# Fitting a helical minibinder to a bacterial N-acetyltransferase

The surface in question belongs to an N-acetyltransferase from Sphingobacterium hungaricum. It centers on a helix that displays a tryptophan, a tyrosine and an aspartate, with the flexible start of the chain nearby. A 64-residue minibinder covers this patch with its two helices. All the structures and binding effects described here are computed estimates, which only experiments could confirm.

Target sequence: MIMYMNIVIASDLHLALTDKSQLEELFMTIQENRDHLIQYLSWVEGMTSLEPLAAYIDQCDYNYWAGTDISFVIVYQEKIVGRIGLHYINRHNRNGAIGYWLKKSVEGKGIISACCKKLIDYAFEKVGLERLELKAAVQNQRSRSVAERMGFQQEGIMRNAEIVNGTFNDLVLYAMLKEDWEQARRDEIHAI

Starting binder sequence: MTIEELVEKLESLAEQVQQKIEDKEAAGAEGDEEAEDELDDEIRKLIAEGKQVMRQIREKLEAQ

This is the structural model for those sequences.
């Protein structure tokens, strides 16, 4: 489960494991995109200085070594444009969750779909998960479209599952099983 | 060291960190703050060593 290389997706797109060298650029990306990010991400409101972000990065290091989370910055054209990761990894039950965000100016370019595809492969092949979850607010049409395009199946609606800026959101629970992922790979090979 | 030896070392460090995190949680459940602090220090040293090994692996791969 130890990651020591970037995950290369294209010549101008890769995932880099979370690292303290990213602190200032990541902070600036978040600040420049607050209005966009705050709609669905509860942590944005409190991200008002470098200190909470530095603490978050330190926690990412700890969780990585504990084996419970693997998180990355998304680097597009040499700039940090978002984050993606595997969260809540339970090694006994072999399940986890995928989460991400992307700055507004690079939405609609297929970046998240490409990143998710690679990270899903990594989760099933290298981490050895049997189940991968994705949760999205019911009104978050962009995130829901990603889950559906990637082949996640809707399993239900989790009522009042998240509070964002004082408002409770219902979350759609999506999941993909390793069996679903293996079938999709077989179908891709035979279609060539 | 070779990349293979560095990867083996990295995986060994990860196992050690995971074990010490479990030990720290057990110490915390027993209220043993001194053991908790000592384990936390050990965990952080192992993580720092692991990050240095990760850097060495990346440097060797970039040199190829």
């Amino acid at each position: 489960m130890i990651m020591y290389m970037n995950i290369v997706i294209a010549s101008d797109l890769h995932l880099a494991l979370t690292d303290k060298s990213q602190l200032e650029e990541l902070f600036m990306t978040i600040q420049e995109n607050r209005d966009h990010l705050i709609q669905y991400l509860s942590w944005v409101e409190g991200m008002t200085s470098l200190e909470p972000l530095a603490a978050y990065i330190d926690q990412c290091d700890y969780n990585y070594w504990a084996g419970t989370d693997i998180s990355f910055v998304i680097v597009y054209q040499e700039k940090i444009v978002g984050r993606i990761g595997l969260h809540y990894i339970n090694r006994h039950n072999r399940n986890g969750a995928i989460g991400y965000w992307l700055k507004k100016s690079v939405e609609g370019k297929g970046i998240i779909s490409a990143c998710c595809k690679k990270l899903i492969d990594y989760a099933f092949e290298k981490v050895g998960l049997e189940r991968l979850e994705l949760k999205a607010a019911v009104q978050n049409q962009r995130s829901r479209s990603v889950a559906e395009r990637m082949g996640f199946q809707q399993e239900g609606i989790m009522r009042n599952a998240e509070i964002v800026n004082g408002t409770f959101n219902d979350l759609v629970l999506y999941a993909m099983l390793k069996e679903d992922w293996e079938q999709a790979r077989r179908d891709e090979i035979h279609a060539i | 060291m070779t990349i293979e030896e560095l990867v083996e070392k990295l995986e060994s460090l990860a196992e050690q960190v995971q074990q010490k995190i479990e030990d720290k949680e057990a110490a915390g459940a027993e209220g043993d703050e001194e053991a908790e602090d000592e384990l936390d220090d050990e965990i952080r040293k192992l993580i720092a060593e692991g990050k240095q090994v990760m850097r060495q692996i990346r440097e060797k791969l970039e040199a190829q």

At the outset, the binder's Leu10, Ala14 and Val17 on the first helix, and Ile47 and Met54 on the second, gather around the target's Trp65. The binder's Ile21, Ile43 and Ile47 rest against the target's Tyr62, and its Lys51 forms a salt bridge with the target's Asp61.

Each variant carries two swaps in the binder and is compared with the parent sequence, meaning the best design so far.

## 1. Gln18Phe and Ile21Arg

Do Gln18Phe and Ile21Arg improve binding to the target?

Prediction: No, they make binding far worse. In the parent, the binder's Gln18 lies against the target's Ala66, and Ile21 touches both Ala66 and Tyr62. The variant cannot be placed on the target with confidence, so its contacts are unknown. A bulky ring or a long, charged side chain may fit poorly here, but either swap could be responsible. The parent stays.

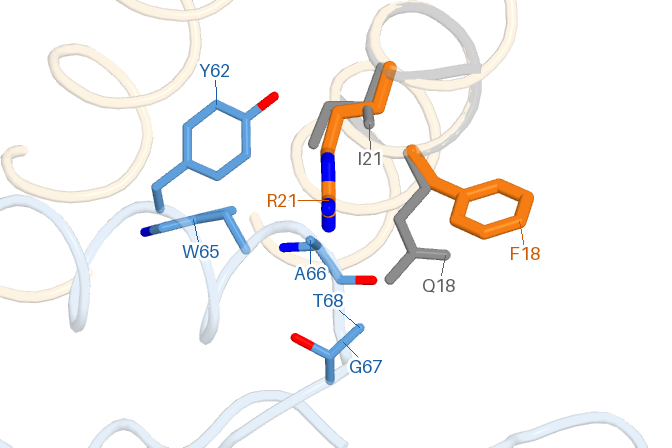
Gln18Phe and Ile21Arg overlaid on the parent's pose near the target's Tyr62, Trp65 and Ala66, with old side chains gray, new ones orange and target residues blue. These views use one predicted model apiece and draw its polar contacts as dashes; the text counts only contacts that most of the models share.

## 2. Leu10Ile and Ala14Met

Would Leu10Ile with Ala14Met make this a weaker binder?

Prediction: Not weaker; stronger, in fact. The binder's Ala14 touched only the target's Trp65, whereas the longer methionine also reaches Ile2 and Tyr64. Ile10 keeps the leucine's contacts with the target's Ile2 and Trp65 but leaves Tyr4, as does the binder's Arg58, which loses its hydrogen bond to that residue's backbone. Fuller nonpolar packing around the tryptophan plausibly outweighs these losses. Both swaps enter the parent sequence.

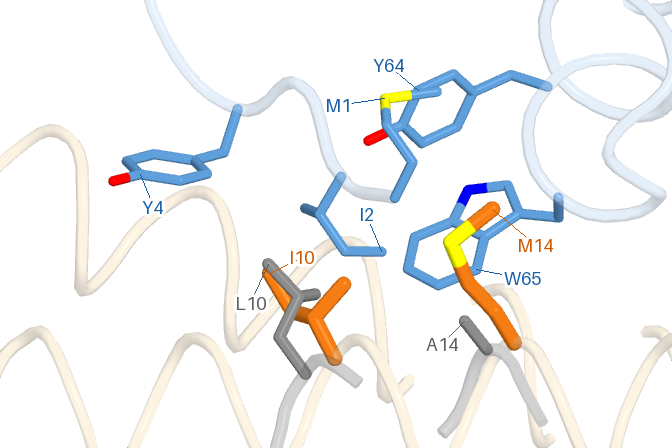
Leu10Ile and Ala14Met beside the target's Ile2, Tyr4, Tyr64 and Trp65.

## 3. Val17Ile and Ile21His

Does the Val17Ile, Ile21His variant retain less affinity than the parent sequence?

Prediction: No, it holds more. The binder's Ile17 meets the target's Trp65 as valine did, with a little more nonpolar bulk. His21 keeps the contact with the target's Ala66 but gives up Tyr62.

Elsewhere, the binder's Glu15 gains a salt bridge and Gln19 a hydrogen bond to Arg91, in a target loop, while Gln18 reaches the target's Gly67. Some packing on the target's Tyr4, Met5 and Tyr64 disappears. The benefit may therefore come from a small shift in how the binder sits. Both swaps are carried forward.

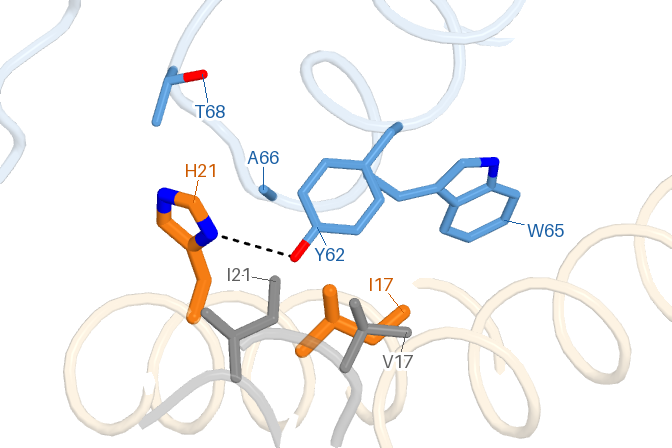
Val17Ile and Ile21His next to the target's Tyr62, Trp65 and Ala66.

## 4. Gln18Phe and Glu22Arg

Should Gln18Phe with Glu22Arg be considered a gain-of-binding variant?

Prediction: No, it loses a great deal of binding. In the parent, the binder's Gln18 fits against the target's Ala66 and Gly67, while Glu22 pairs with the target's Arg91 and hydrogen-bonds to His92. No reliable arrangement emerges for the variant. Arginine reverses the charge facing Arg91, but Phe18 has now appeared in both variants that lose their footing, hinting that the ring is unwelcome. Neither swap is kept.

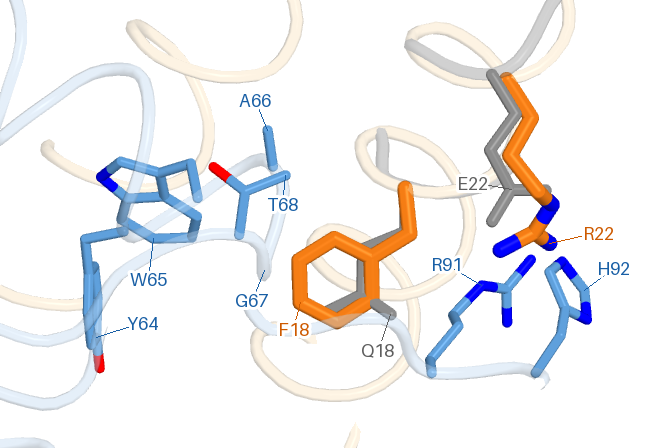
Gln18Phe and Glu22Arg superposed on the parent's pose near the target's Ala66, Gly67, Arg91 and His92.

## 5. Glu15Lys and Lys51Leu

Is binding improved by Glu15Lys and Lys51Leu?

Prediction: No, it becomes much worse. The parent's Glu15 pairs with the target's Arg91, and its Lys51 pairs with the target's Asp61 while lying along Trp65. Neither replacement has the charge to sustain its salt bridge, which may be why the modelled complex is too uncertain to interpret. The parent is unchanged.

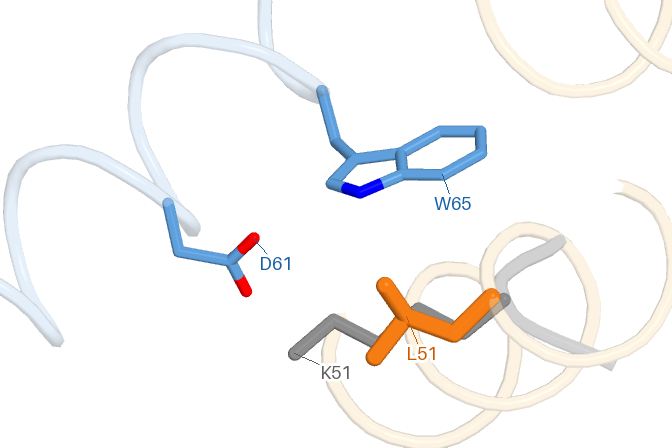
Lys51Leu laid onto the parent's pose beside the target's Asp61 and Trp65.

## 6. Ile47Tyr and Met54Ile

Might Ile47Tyr and Met54Ile weaken the binder?

Prediction: Yes, considerably. The binder's Ile47 normally touches the target's Tyr62 and Trp65, and Met54 adds further cover on Trp65. With the swaps, there is no trustworthy binding position. Tyrosine may be too large beside the target's rings, or branched isoleucine may lack methionine's reach and flexibility. Both swaps are dropped.

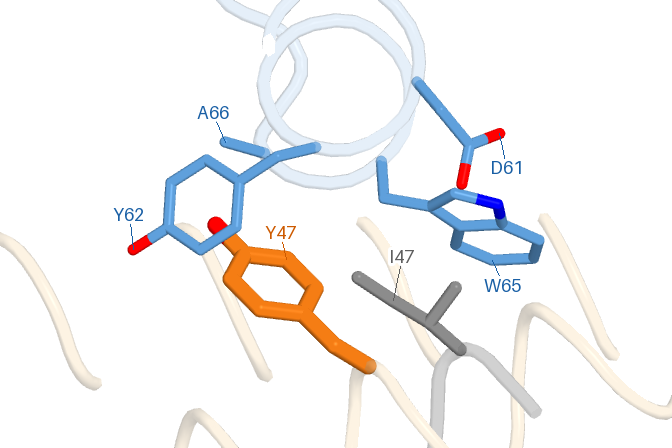
Ile47Tyr near the target's Asp61, Tyr62, Trp65 and Ala66.

## 7. Glu22Leu and Ile47Met

Does the Glu22Leu, Ile47Met variant keep less affinity than its parent?

Prediction: Yes, far less. The binder's Met47 still touches the target's Tyr62 and Trp65 and extends to Asp61. Leu22, unable to reproduce glutamate's polar bonds to the target's Arg91 and His92, makes no lasting contact. The binder's Glu15 and Gln19 also release Arg91, although some packing returns near the start of the target chain. Either the lost loop contacts or the altered shape at position 47 could be costly. The parent stands.

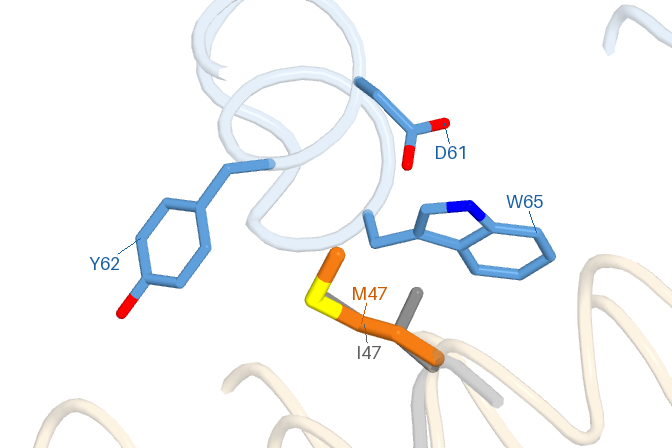
Ile47Met beside the target's Asp61, Tyr62 and Trp65.

## 8. Glu22Asp and Ile47Leu

Do Glu22Asp and Ile47Leu amount to a gain of binding?

Prediction: No, they bring a large loss, conservative as they look. The binder's shorter Asp22 keeps the salt bridge to the target's Arg91 but no longer reaches His92, and Glu15 and Gln19 lose their bonds to Arg91. Leu47 touches the same target rings as isoleucine did, yet the binder's Lys51 slips off Trp65. Isoleucine's exact branching may matter, since every variant replacing it at 47 has fared badly, though always with a second swap. The variant is set aside.

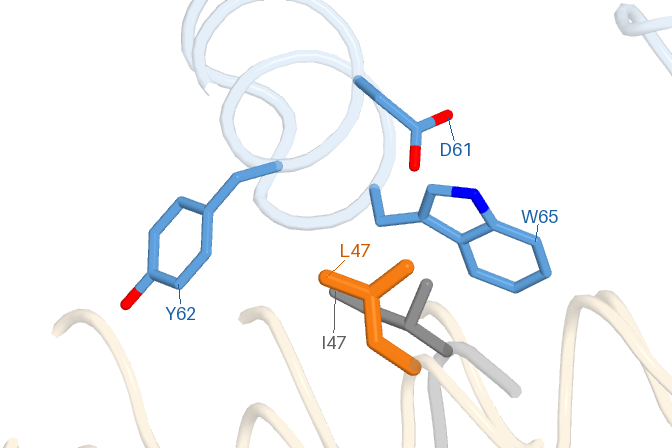
Ile47Leu with the target's Asp61, Tyr62 and Trp65.

## 9. Glu11Gln and Glu22Tyr

Does pairing Glu11Gln with Glu22Tyr improve binding?

Prediction: No, it makes binding worse. The binder's Glu11 only grazed the target's Met1, and Gln11 has no stable contact. Tyr22 engages neither Arg91 nor His92 on the target, and the binder's Glu15 and Gln19 again detach from Arg91. Glu22 seems to help hold these polar contacts together. The parent sequence remains.

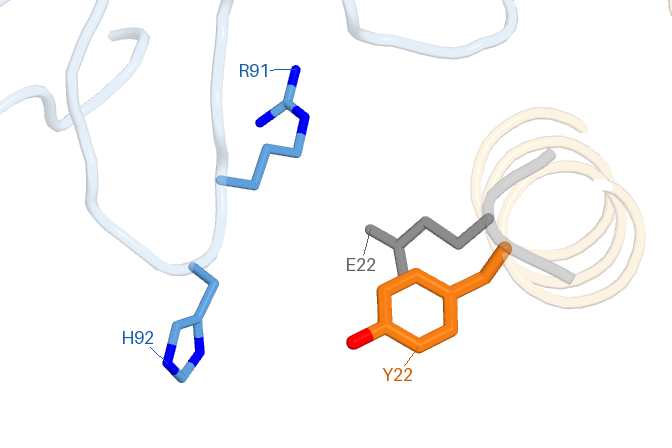
Glu22Tyr near the target's Arg91 and His92.

## 10. Ile17Val and Glu22Arg

Would you expect Ile17Val with Glu22Arg to give a weaker binder?

Prediction: Not weaker, just about equivalent. The binder's Val17 still rests on the target's Trp65. Arg22 finds no steady partner, and Glu15 and Gln19 let go of the target's Arg91. Meanwhile, the binder's Val7 picks up the target's Ile2, and His21 reaches Tyr62, perhaps in compensation.

The loop contacts can thus be lost without an obvious predicted penalty, so their loss alone does not explain variants 7 to 9. This also shifts suspicion toward Phe18 in variant 4. With no clear gain, the parent is retained.

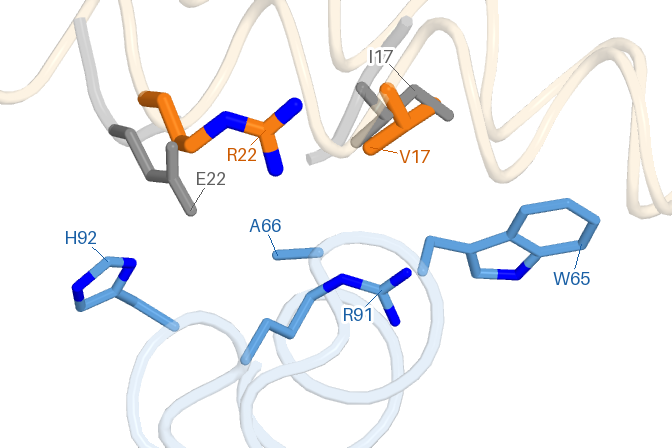
Ile17Val and Glu22Arg with the target's Trp65, Ala66, Arg91 and His92.

## 11. Glu22Asp and Lys51Met

Is less affinity retained with Glu22Asp and Lys51Met than in the parent sequence?

Prediction: Yes, much less. The variant has no dependable docked structure. At binder position 51, methionine resembles the hydrocarbon stem that lysine lays on the target's Trp65, but lacks the charge that pairs with Asp61. That is a plausible cause, although Asp22, which shortens the side chain facing the target's Arg91 and His92, also appeared in variant 8. Neither swap goes forward.

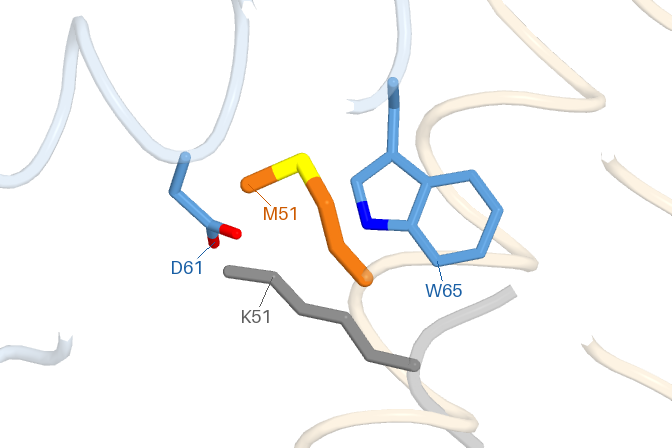
Lys51Met beside the target's Asp61 and Trp65.

## 12. Ile17Met and Lys24Leu

Should Ile17Met with Lys24Leu count as a gain-of-binding variant?

Prediction: No, it loses binding heavily. Where the binder's Ile17 touched only the target's Trp65, Met17 spreads onto Tyr62 and Ala66 too. Leu24 merely brushes Tyr62 and cannot make lysine's hydrogen bond to it. The binder gains packing on the target's Ile2 and Tyr4 but loses polar links to Arg91 and His92. The longer methionine may be nudging the helix out of place, so touching more residues need not mean a better fit. The parent is kept.

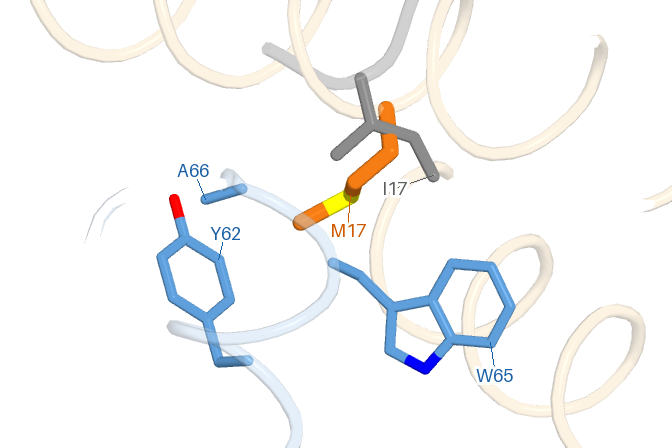
Ile17Met among the target's Tyr62, Trp65 and Ala66.

## 13. Gln19Tyr and Lys24Trp

Can Gln19Tyr and Lys24Trp improve binding to the target?

Prediction: No, binding gets worse. The binder's Tyr19 hardly meets the target's Arg91, to which glutamine was hydrogen-bonded. Trp24 loses lysine's bond to the target's Tyr62 and settles on nothing else. The binder's His21 gains contact with Tyr62, but Glu22 leaves the target's His92. These large rings apparently give up polar bonds without finding a surface to cover. Both swaps are discarded.

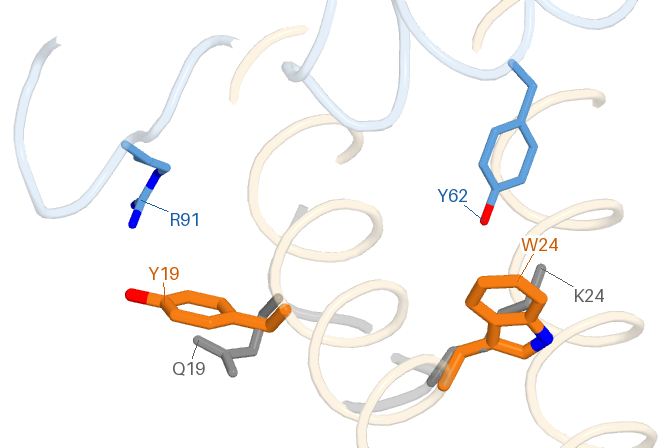
Gln19Tyr and Lys24Trp near the target's Arg91 and Tyr62.

## 14. Asp40Tyr and Ile43Val

Do Asp40Tyr and Ile43Val leave us with a weaker binder?

Prediction: No, a stronger one. The binder's Asp40 scarcely reached the target's Tyr62, whereas Tyr40 packs against it, and the smaller Val43 keeps its own contact with that ring. The binder's His21 now touches Tyr62 too, Arg44 forms a salt bridge with the target's Asp58, and Gln18 reaches the target's Arg91. Lys24 gives up its hydrogen bond to Tyr62.

Enclosing the target's tyrosine probably helps, as may removing a negative charge from a surface that faces an acidic helix. The two swaps share the credit and join the parent sequence.

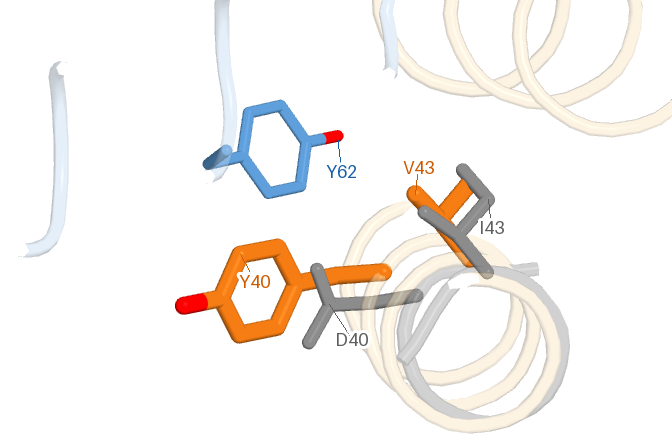
Asp40Tyr and Ile43Val around the target's Tyr62.

## 15. Tyr40Phe and Lys51Leu

Does the Tyr40Phe, Lys51Leu variant hold less affinity than the parent sequence?

Prediction: Yes, far less. The binder's Phe40 still packs against the target's Tyr62, and Leu51 against Trp65. However, the salt bridge to the target's Asp61 is gone, and the binder's Arg44 loses both Asp58 and Tyr62. Every variant without Lys51 has done very poorly, which suggests its charge matters, though the missing hydroxyl at position 40 could contribute. The parent is left as it was.

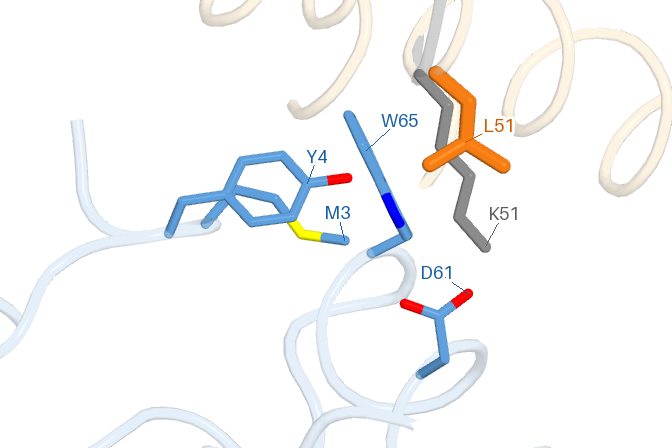
Lys51Leu near the target's Asp61 and Trp65.

## The resulting design

Variant 14 is the best overall, combining Leu10Ile, Ala14Met, Val17Ile, Ile21His, Asp40Tyr and Ile43Val. It is predicted to bind far better than the starting design, with a confidently modelled interface.

Final binder sequence: MTIEELVEKIESLMEQIQQKHEDKEAAGAEGDEEAEDELYDEVRKLIAEGKQVMRQIREKLEAQ

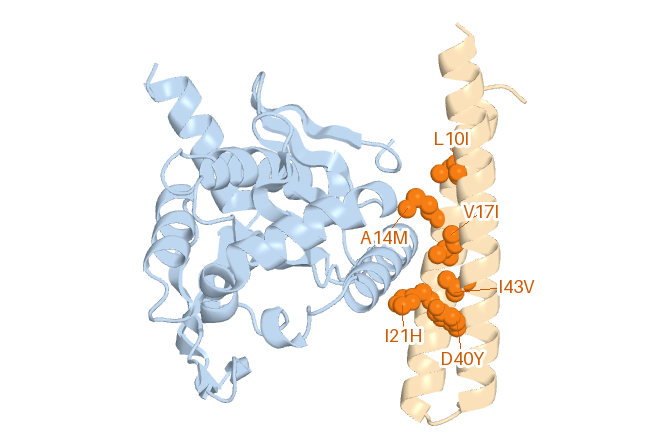
The whole final complex, with the target pale blue, the binder pale orange and side chains that differ from the start as orange spheres.

## What this target wants

The predictions favor close packing around two target rings. Trp65 is covered by the binder's nonpolar Ile10, Met14, Ile17, Ile47 and Met54, with Ile10, Met14 and Met54 also meeting the target's Met3. Tyr62 is surrounded by the binder's Tyr40, Val43, Arg44 and Ile47, and by His21, which hydrogen-bonds to it. Shape appears important: the favored designs have isoleucine or valine at binder position 17 and isoleucine at 47.

They also favor complementary charges, with the binder's Lys51 and Arg44 facing the target's Asp61 and Asp58. The binder's Glu15 and Glu22 suit the target's Arg91, and Glu22 also bonds to His92, though these loop contacts seem more negotiable.

The binder changes to avoid, going by these predictions, are an uncharged residue at 51, phenylalanine at 18, methionine at 17, replacement of Ile47, and large rings at 19, 22 or 24. Because every swap was tested with a partner, each of these cautions remains an inference.